# Sequence changes in a minibinder against cyclic pyranopterin monophosphate synthase

The target is cyclic pyranopterin monophosphate synthase, an enzyme of molybdenum cofactor biosynthesis. The binder is a helical protein of 91 residues.

Target sequence: MKKLSHVDASGKARMVDVGAKPVERRTARAAGRIRLSAEARRQIRANVMKKGDVLGVAQIAGIQAAKQTAGLIPLCHPLPLDCIAVRLELTGTGVSAESEVSCAGRTGVEMEALTAVSVALLTVYDMCKAVDKAMTIEGVRLLEKVKSHV

Starting binder: SDYKKRVAQNLINIIKEALDAVKDPKLLPDQTKEQLKLTAMMALYLAGALLKKGIVSKKDFKKAAKLAKKVVKKIGDKEAIEAVEKFAAKN

Co-folded model of the target and the binder:
């Protein structure tokens, strides 16, 4: 008889058993960008957008989204996150966002990092929508973990 | 409304970019299939959360789910296929 990955209809811990994995420091980084009109970029730079500080509000929204990922993503276990960094920068074409999330745990934090970037960029979209009707989110992705040796 | 359609389209575009890279690895050569899978699943799950908040329409959610199914089926990940199909059916 062939071994099935979903033997129990509940499918929870028995199908994805992370308890045997070591507890390790796990880090994930993600990136993405949103293309904005020159007017939206000017208003962000001058901090005159009607809804307030776009980069600051989006940073906070991204950090909160990382914390709440287990509530947004089914079967994602709550994790005590050690570090949540979300950085947004105004560029010549829009806003770039990067996230870095770390925890001590048995599973990775890729979903948290991706969610943080995505919600941060959607917050930029929401705050700029009165000024820019053609905003596009692009390049949402995980970044490579391994960089260089010291 | 135009806002709801644009929010949904941005999430759909995230999934489309992942699907294109699964089909043509030269587009994002630094991304593994596992990373592309997680990106598409994240965007689908976020679309589901926004559907519950009335920000994403059911029609647009179904479009996102259809694309996410293509990603996980193209990769051939049985557990991901089951998860995406179950999530789509529940919403």
């Amino acid at each position: 008889m062939k071994k099935l990955s979903h033997v129990d209809a509940s499918g929870k811990a028995r199908m994805v058993d992370v308890g045997a994995k070591p507890v390790e420091r796990r880090t994930a980084r993600a990136a993405g960008r949103i293309r904005l009109s020159a007017e939206a970029r000017r208003q962000i730079r001058a901090n005159v957008m009607k809804k307030g500080d776009v980069l600051g509000v989006a940073q906070i929204a991204g950090i909160q989204a990382a914390k709440q990922t287990a509530g947004l993503i089914p079967l994602c276990h709550p994790l005590p996150l050690d570090c949540i960094a979300v950085r947004l920068e105004l560029t010549g074409t829009g806003v770039s966002a990067e996230s870095e999330v770390s925890c001590a745990g048995r599973t990775g934090v890729e979903m948290e990092a991706l969610t943080a970037v995505s919600v941060a960029l959607l917050t930029v979209y929401d705050m700029c929508k009165a000024v820019d009707k053609a905003m596009t989110i692009e390049g949402v992705r995980l970044l490579e973990k391994v960089k260089s040796h010291v | 409304s135009d806002y709801k359609k644009r929010v949904a389209q941005n999430l759909i575009n995230i999934i489309k970019e992942a699907l294109d890279a699964v089909k043509d690895p030269k587009l994002l050569p630094d991304q593994t299939k596992e990373q592309l899978k997680l990106t598409a699943m994240m965007a689908l799950y976020l679309a589901g959360a926004l559907l519950k908040k009335g920000i994403v329409s059911k029609k647009d959610f179904k479009k996102a789910a259809k694309l996410a199914k293509k990603v996980v089926k193209k990769i051939g990940d049985k557990e991901a296929i089951e998860a995406v199909e179950k999530f789509a059916a529940k919403n």

The site combines a largely nonpolar helical face of the target, including M111, L114, V119 and Y125, with the loop residues I73 and P74 and an extended stretch from M135 to L142. All structures and binding effects described here are computed predictions, not measurements. Each variant is built on and compared with the reference, the best design up to that point.

## A to G at position 21

The binder's A21, in helix 1, has no stable contact with the target. In short, predicted binding is much worse with G, and the starting design remains the reference.

G21 makes no contact either, but the binder's Q31 loses its hydrogen bond to the backbone of target L142. Glycine may loosen the helix, although the contacts do not explain so large an effect.

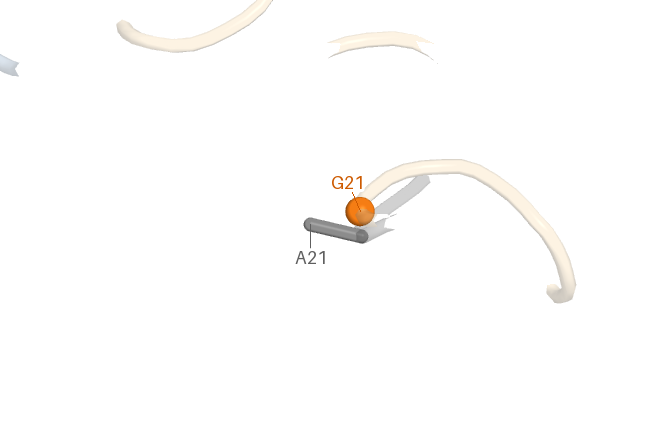
A to G at binder position 21, with no target residue near enough to draw; close-ups show old side chains in gray, new ones in orange and target residues in blue. Here and below, any dashes link polar atoms that lie close in one sampled model; the description keeps to bonds found in a majority of the models.

## L to E at position 46

The binder's L46, in helix 2, rests against target V119. Predicted affinity is sharply down with E, and the change is dropped.

The variant has no reliably modelled binding position. A carboxylate is costly to remove from water, and the nonpolar surface around target V119 probably offers nothing in return.

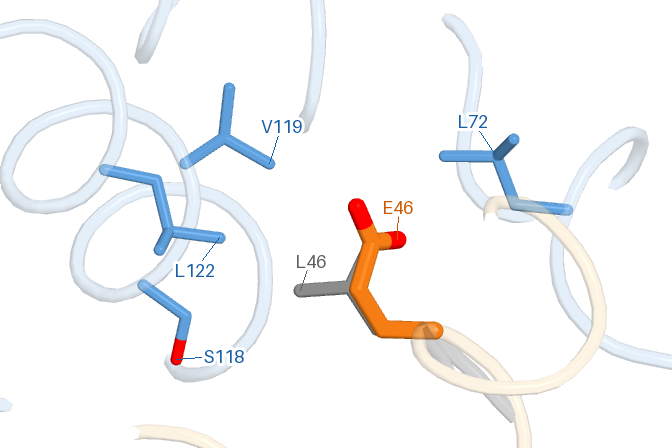
L to E at binder position 46, overlaid on the reference pose, with target L72, S118, V119 and L122.

## K to D at position 33

The binder's K33, in helix 2, makes no lasting contact with the target. When it becomes D, predicted affinity climbs, and this variant becomes the reference.

D33 also stays clear of the target, so contacts do not account for the gain. An acidic residue near the start of a helix can complement the helix dipole, which is one possible explanation.

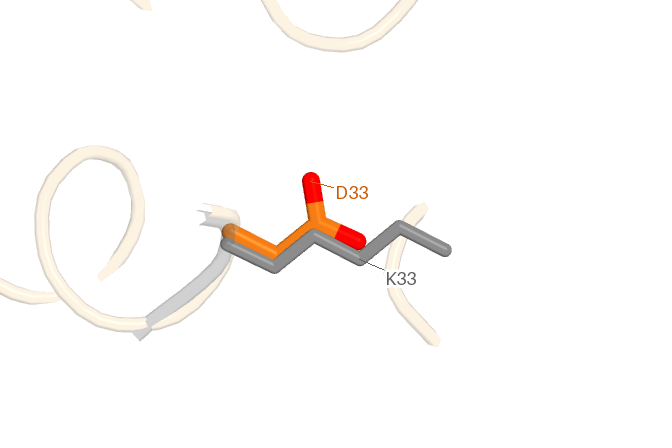
K to D at binder position 33, with no target residue close enough to show.

## N to Q at position 10 and A to G at position 21

In binder helix 1, N10 lies against target I137 and hydrogen-bonds to its backbone, while A21 has no target partner. The pair is predicted to improve binding, and both changes join D33 in the reference.

Q10 keeps the interactions with target I137, adds a hydrogen bond to the M135 backbone and lies against Y125, where the binder's R6 gives up its packing. G21 still touches nothing. Glutamine's longer reach plausibly helps, but it is not tested alone. The predicted penalty of G21 in the starting design is evidently offset or absent in this background.

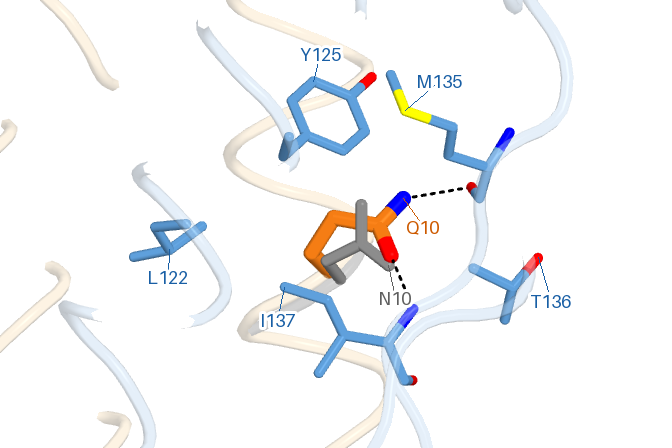
N to Q at binder position 10, with target L122, Y125, M135, T136 and I137.

## R to G at position 6

The binder's R6 now hydrogen-bonds to target Y125. Predicted affinity is flat with G, so the reference keeps R6.

G6 only grazes target Y125. The hydrogen bond appears dispensable, perhaps because the binder's Y3, V7 and Q10 also cover that ring in the reference.

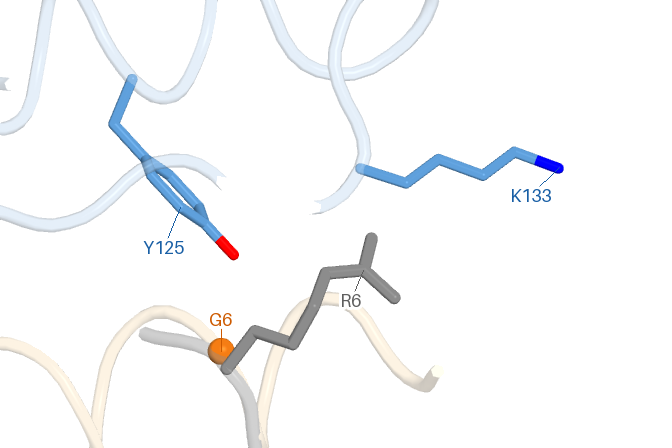
R to G at binder position 6, with target Y125 and K133.

## Q to E at position 35 and A to L at position 68

The binder's Q35, in helix 2, leans on target L142, while its A68, in helix 3, is outside the interface. With both changes, predicted affinity is preserved, and neither is carried forward.

E35 still meets target L142, L68 makes no target contact, and the binder's T39 picks up target L114. Glutamate has nearly the shape of glutamine, which probably suffices for this contact.

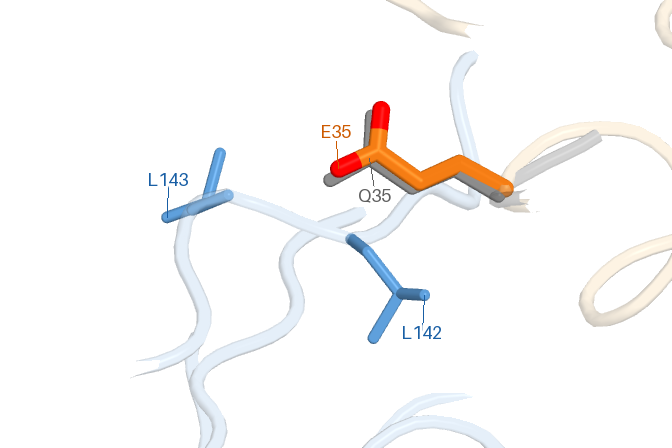
Q to E at binder position 35, with target L142 and L143.

## E to F at position 17 and Y to D at position 45

The binder's E17 hydrogen-bonds to the backbone of target G139, and its Y45 covers target I73, P74 and M111. With the two changes, predicted binding is far weaker, and the reference stands.

No dependable complex emerges. Phenylalanine cannot form the side-chain hydrogen bond, and aspartate puts a short, charged group against a nonpolar patch. Either change, or both, could be responsible.

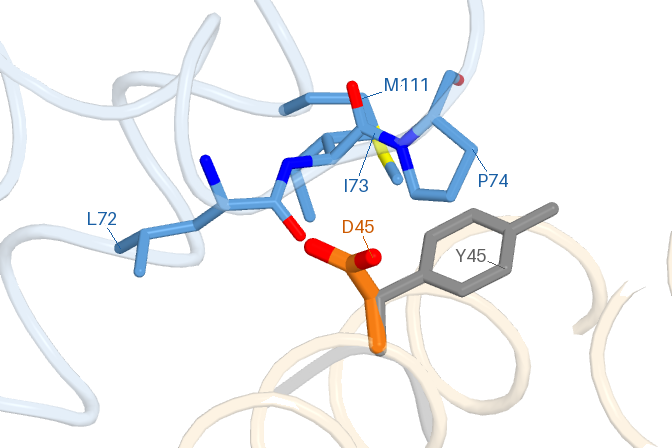
Y to D at binder position 45, overlaid on the reference pose, with target L72, I73, P74 and M111.

## E to D at position 17

This change shortens the binder side chain that hydrogen-bonds to target G139 while keeping its charge. Computed affinity stays level, and E17 is retained.

D17 hardly reaches target G139, so the hydrogen bond seems to contribute little. Its loss alone is therefore unlikely to explain the preceding variant.

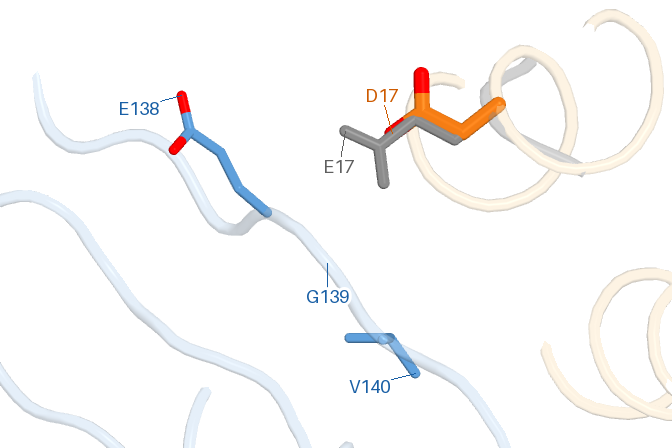
E to D at binder position 17, with target E138, G139 and V140.

## Y to D at position 3

The binder's Y3 lies against target Y125 and K129 and hydrogen-bonds to D126. With D in its place, predicted affinity holds, and the reference is unchanged.

D3 trades those contacts for a salt bridge with target K129. This end of the interface apparently accepts either an aromatic ring or a complementary charge.

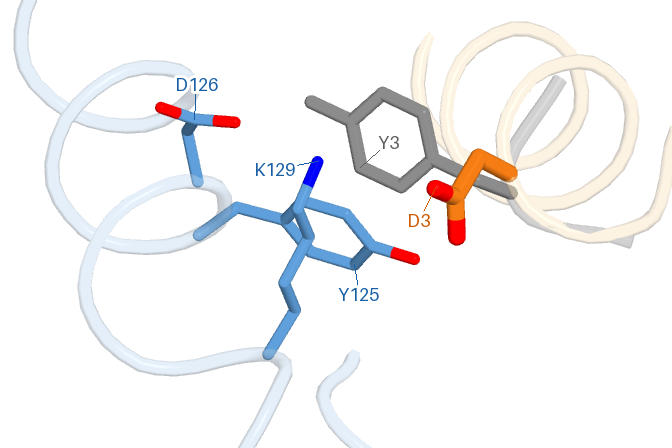
Y to D at binder position 3, with target Y125, D126 and K129.

## K to R at position 4

The binder's K4 has no persistent target contact. In brief, R is expected to make little difference to binding, and it is not adopted.

R4 keeps the positive charge and likewise finds no partner, which fits the neutral result.

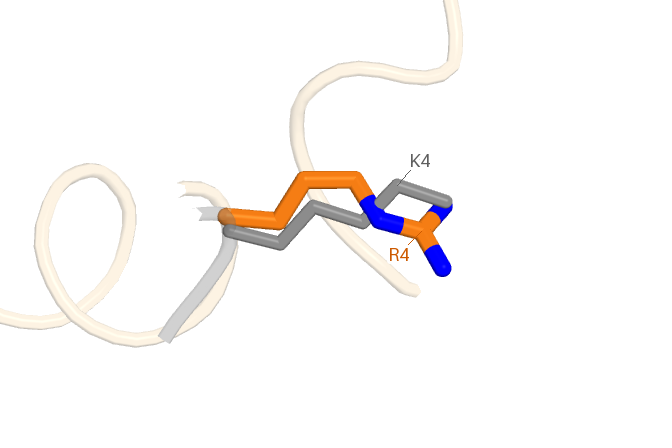
K to R at binder position 4, with no target residue within drawing range.

## Q to V at position 31 and M to I at position 42

The binder's Q31, in a loop, rests on target R141 and hydrogen-bonds to the L142 backbone. Its M42, in helix 2, sits against target M111, L114, T115 and S118. Modelled affinity is steeply down with the two changes, and both are discarded.

V31 still touches target R141 but lacks the hydrogen bond, and I42 exchanges target S118 for I73. The binder's L38 loses target M111 and L142, and its L46 loses V119. New hydrogen bonds from binder Q35 and T39 to the backbone of target L142 and V140, respectively, evidently do not compensate. Helix 2 appears to settle less favorably, although neither change can be singled out.

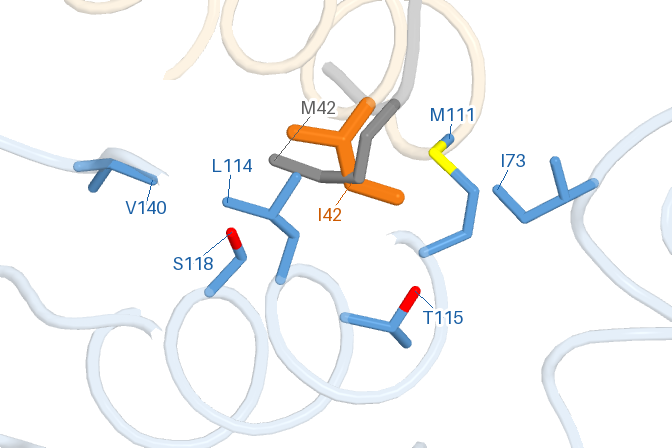
M to I at binder position 42, with target I73, M111, L114, T115, S118 and V140.

## Y to M at position 45

The ring of binder Y45 spans target I73, P74 and M111. When it becomes M, predicted affinity is maintained, and the reference keeps Y45.

M45 holds on to target I73 and P74 but loses M111. A sizeable nonpolar side chain seems sufficient here, consistent with aspartate having been a poor match.

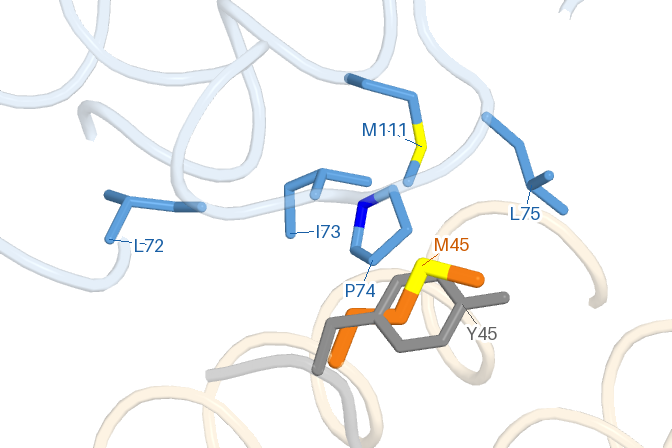
Y to M at binder position 45, with target L72, I73, P74, L75 and M111.

## Q to Y at position 10 and I to M at position 14

The binder's Q10 touches target Y125 and I137 and hydrogen-bonds to the backbone of M135 and I137. Its I14 nestles against target I137 and V140. Computed binding is much poorer after these changes, and the reference stands.

Y10 hydrogen-bonds to target S118 and contacts S118, L122, I137 and V140, leaving the backbone bonds behind. M14 retains only target V140. Binder Y3 and E17 lose their hydrogen bonds, while R6 gains one to the backbone of target K133 and packs against Y125 again. Losing the backbone pairing at position 10 is a plausible cause, but the altered fit at position 14 may contribute.

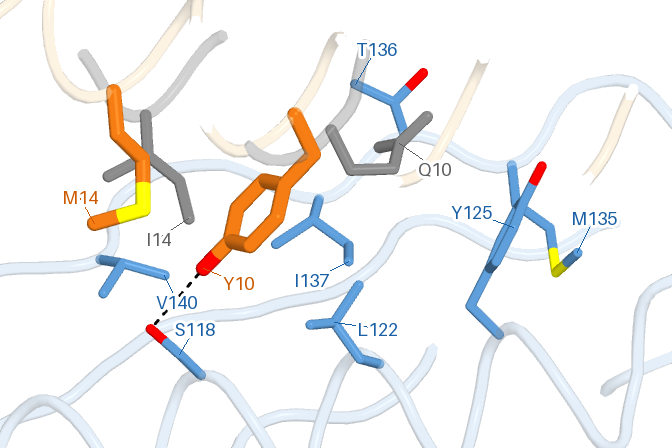
Q to Y at binder position 10 and I to M at position 14, with target S118, L122, Y125, M135, I137 and V140.

## M to T at position 42

The binder's M42 reaches across target M111, L114, T115 and S118. Predicted affinity is essentially flat with T, which is not carried forward.

T42 touches only target L114 and T115, and the binder's L46 loses target V119. The full reach of methionine thus appears unnecessary. The result also suggests that the earlier penalty for E46 reflects the added charge more than the lost contact.

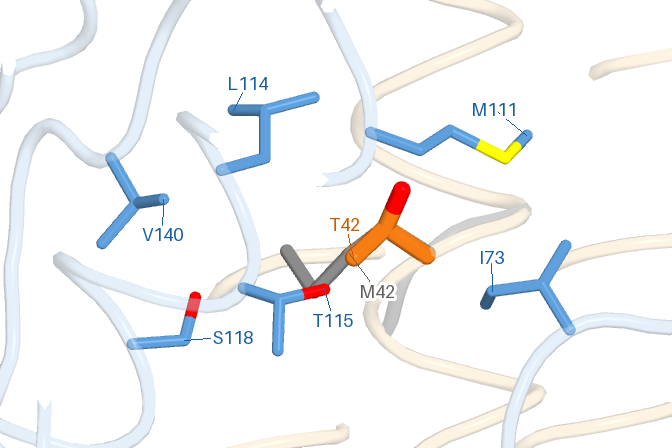
M to T at binder position 42, with target I73, M111, L114, T115, S118 and V140.

## E to Y at position 17 and L to E at position 46

The binder's E17 hydrogen-bonds to the backbone of target G139, and its L46 contacts target V119. With these changes, predicted affinity falls heavily, and neither is kept.

The binder's placement becomes uncertain. E46 alone had the same effect in the starting design and could account for this result, leaving the role of Y17 unresolved.

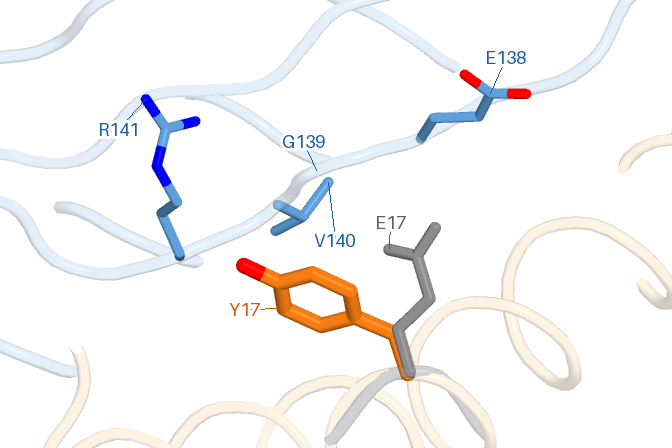
E to Y at binder position 17, overlaid on the reference pose, with target E138, G139, V140 and R141.

## I to Y at position 14 and Q to V at position 35

The binder's I14 fits against target I137 and V140, and its Q35 against target L142. The pair is predicted to weaken binding greatly, and the reference is retained.

No trustworthy bound arrangement is obtained. Tyrosine may be too large for the space at position 14, while valine is shorter than glutamine and less suited to a helix. The two effects are not separated.

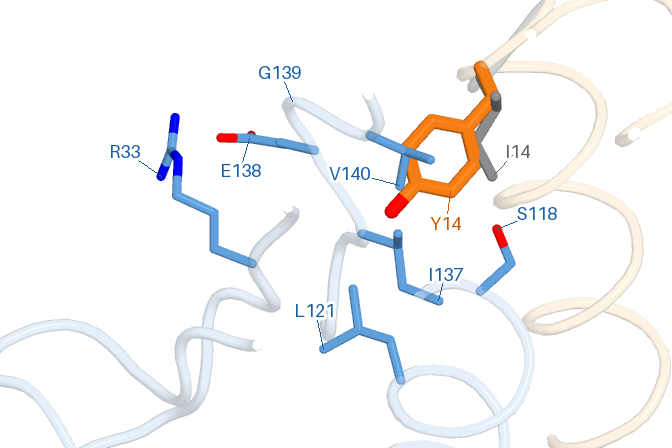
I to Y at binder position 14, overlaid on the reference pose, with target residues including S118, L121, I137 and V140.

## The final design

The best design carries N to Q at position 10, A to G at position 21 and K to D at position 33. It is predicted to bind far better than the starting design, with a confidently modelled interface.

Final binder: SDYKKRVAQQLINIIKEALDGVKDPKLLPDQTDEQLKLTAMMALYLAGALLKKGIVSKKDFKKAAKLAKKVVKKIGDKEAIEAVEKFAAKN

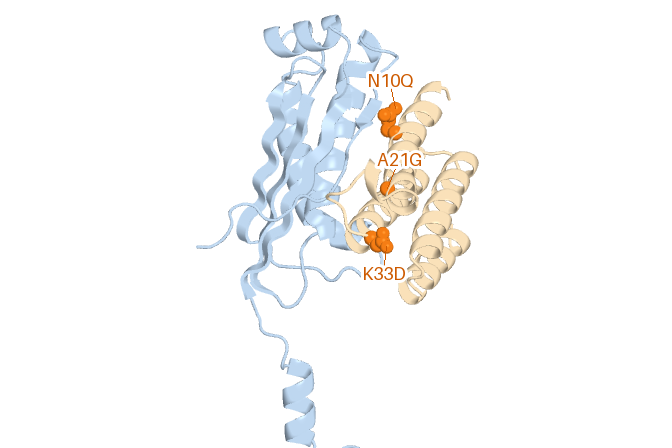
The final complex, with the target in pale blue, the binder in pale orange and side chains that differ from the start as orange spheres.

## What the target wants from a binder

The predictions favor a mostly nonpolar face on binder helix 2, where L38, M42, Y45 and L46 cover target I73, P74, M111, L114 and V119. Leucine suits position 46, tyrosine or methionine suits 45, and 42 tolerates threonine as well as methionine.

Along the target's extended stretch, they favor amide side chains that pair with the backbone, namely binder Q10 with target M135 and I137, and binder Q31 with target L142. Between these, binder I14 supplies compact nonpolar packing against target I137 and V140. Support for all three comes from paired changes. Aspartate is favored at binder position 33 despite making no contact, while positions 3, 4, 6 and 17 tolerate the single changes tried.

The clearest feature to avoid is a negative charge at binder position 46. Aspartate at 45, aromatic rings at 10, 14 or 17, and valine at 31 or 35 are suspect, as are methionine at 14 and isoleucine at 42, but each appears only alongside another change. Glycine at 21 warrants caution, because its predicted effect seems to depend on the surrounding sequence.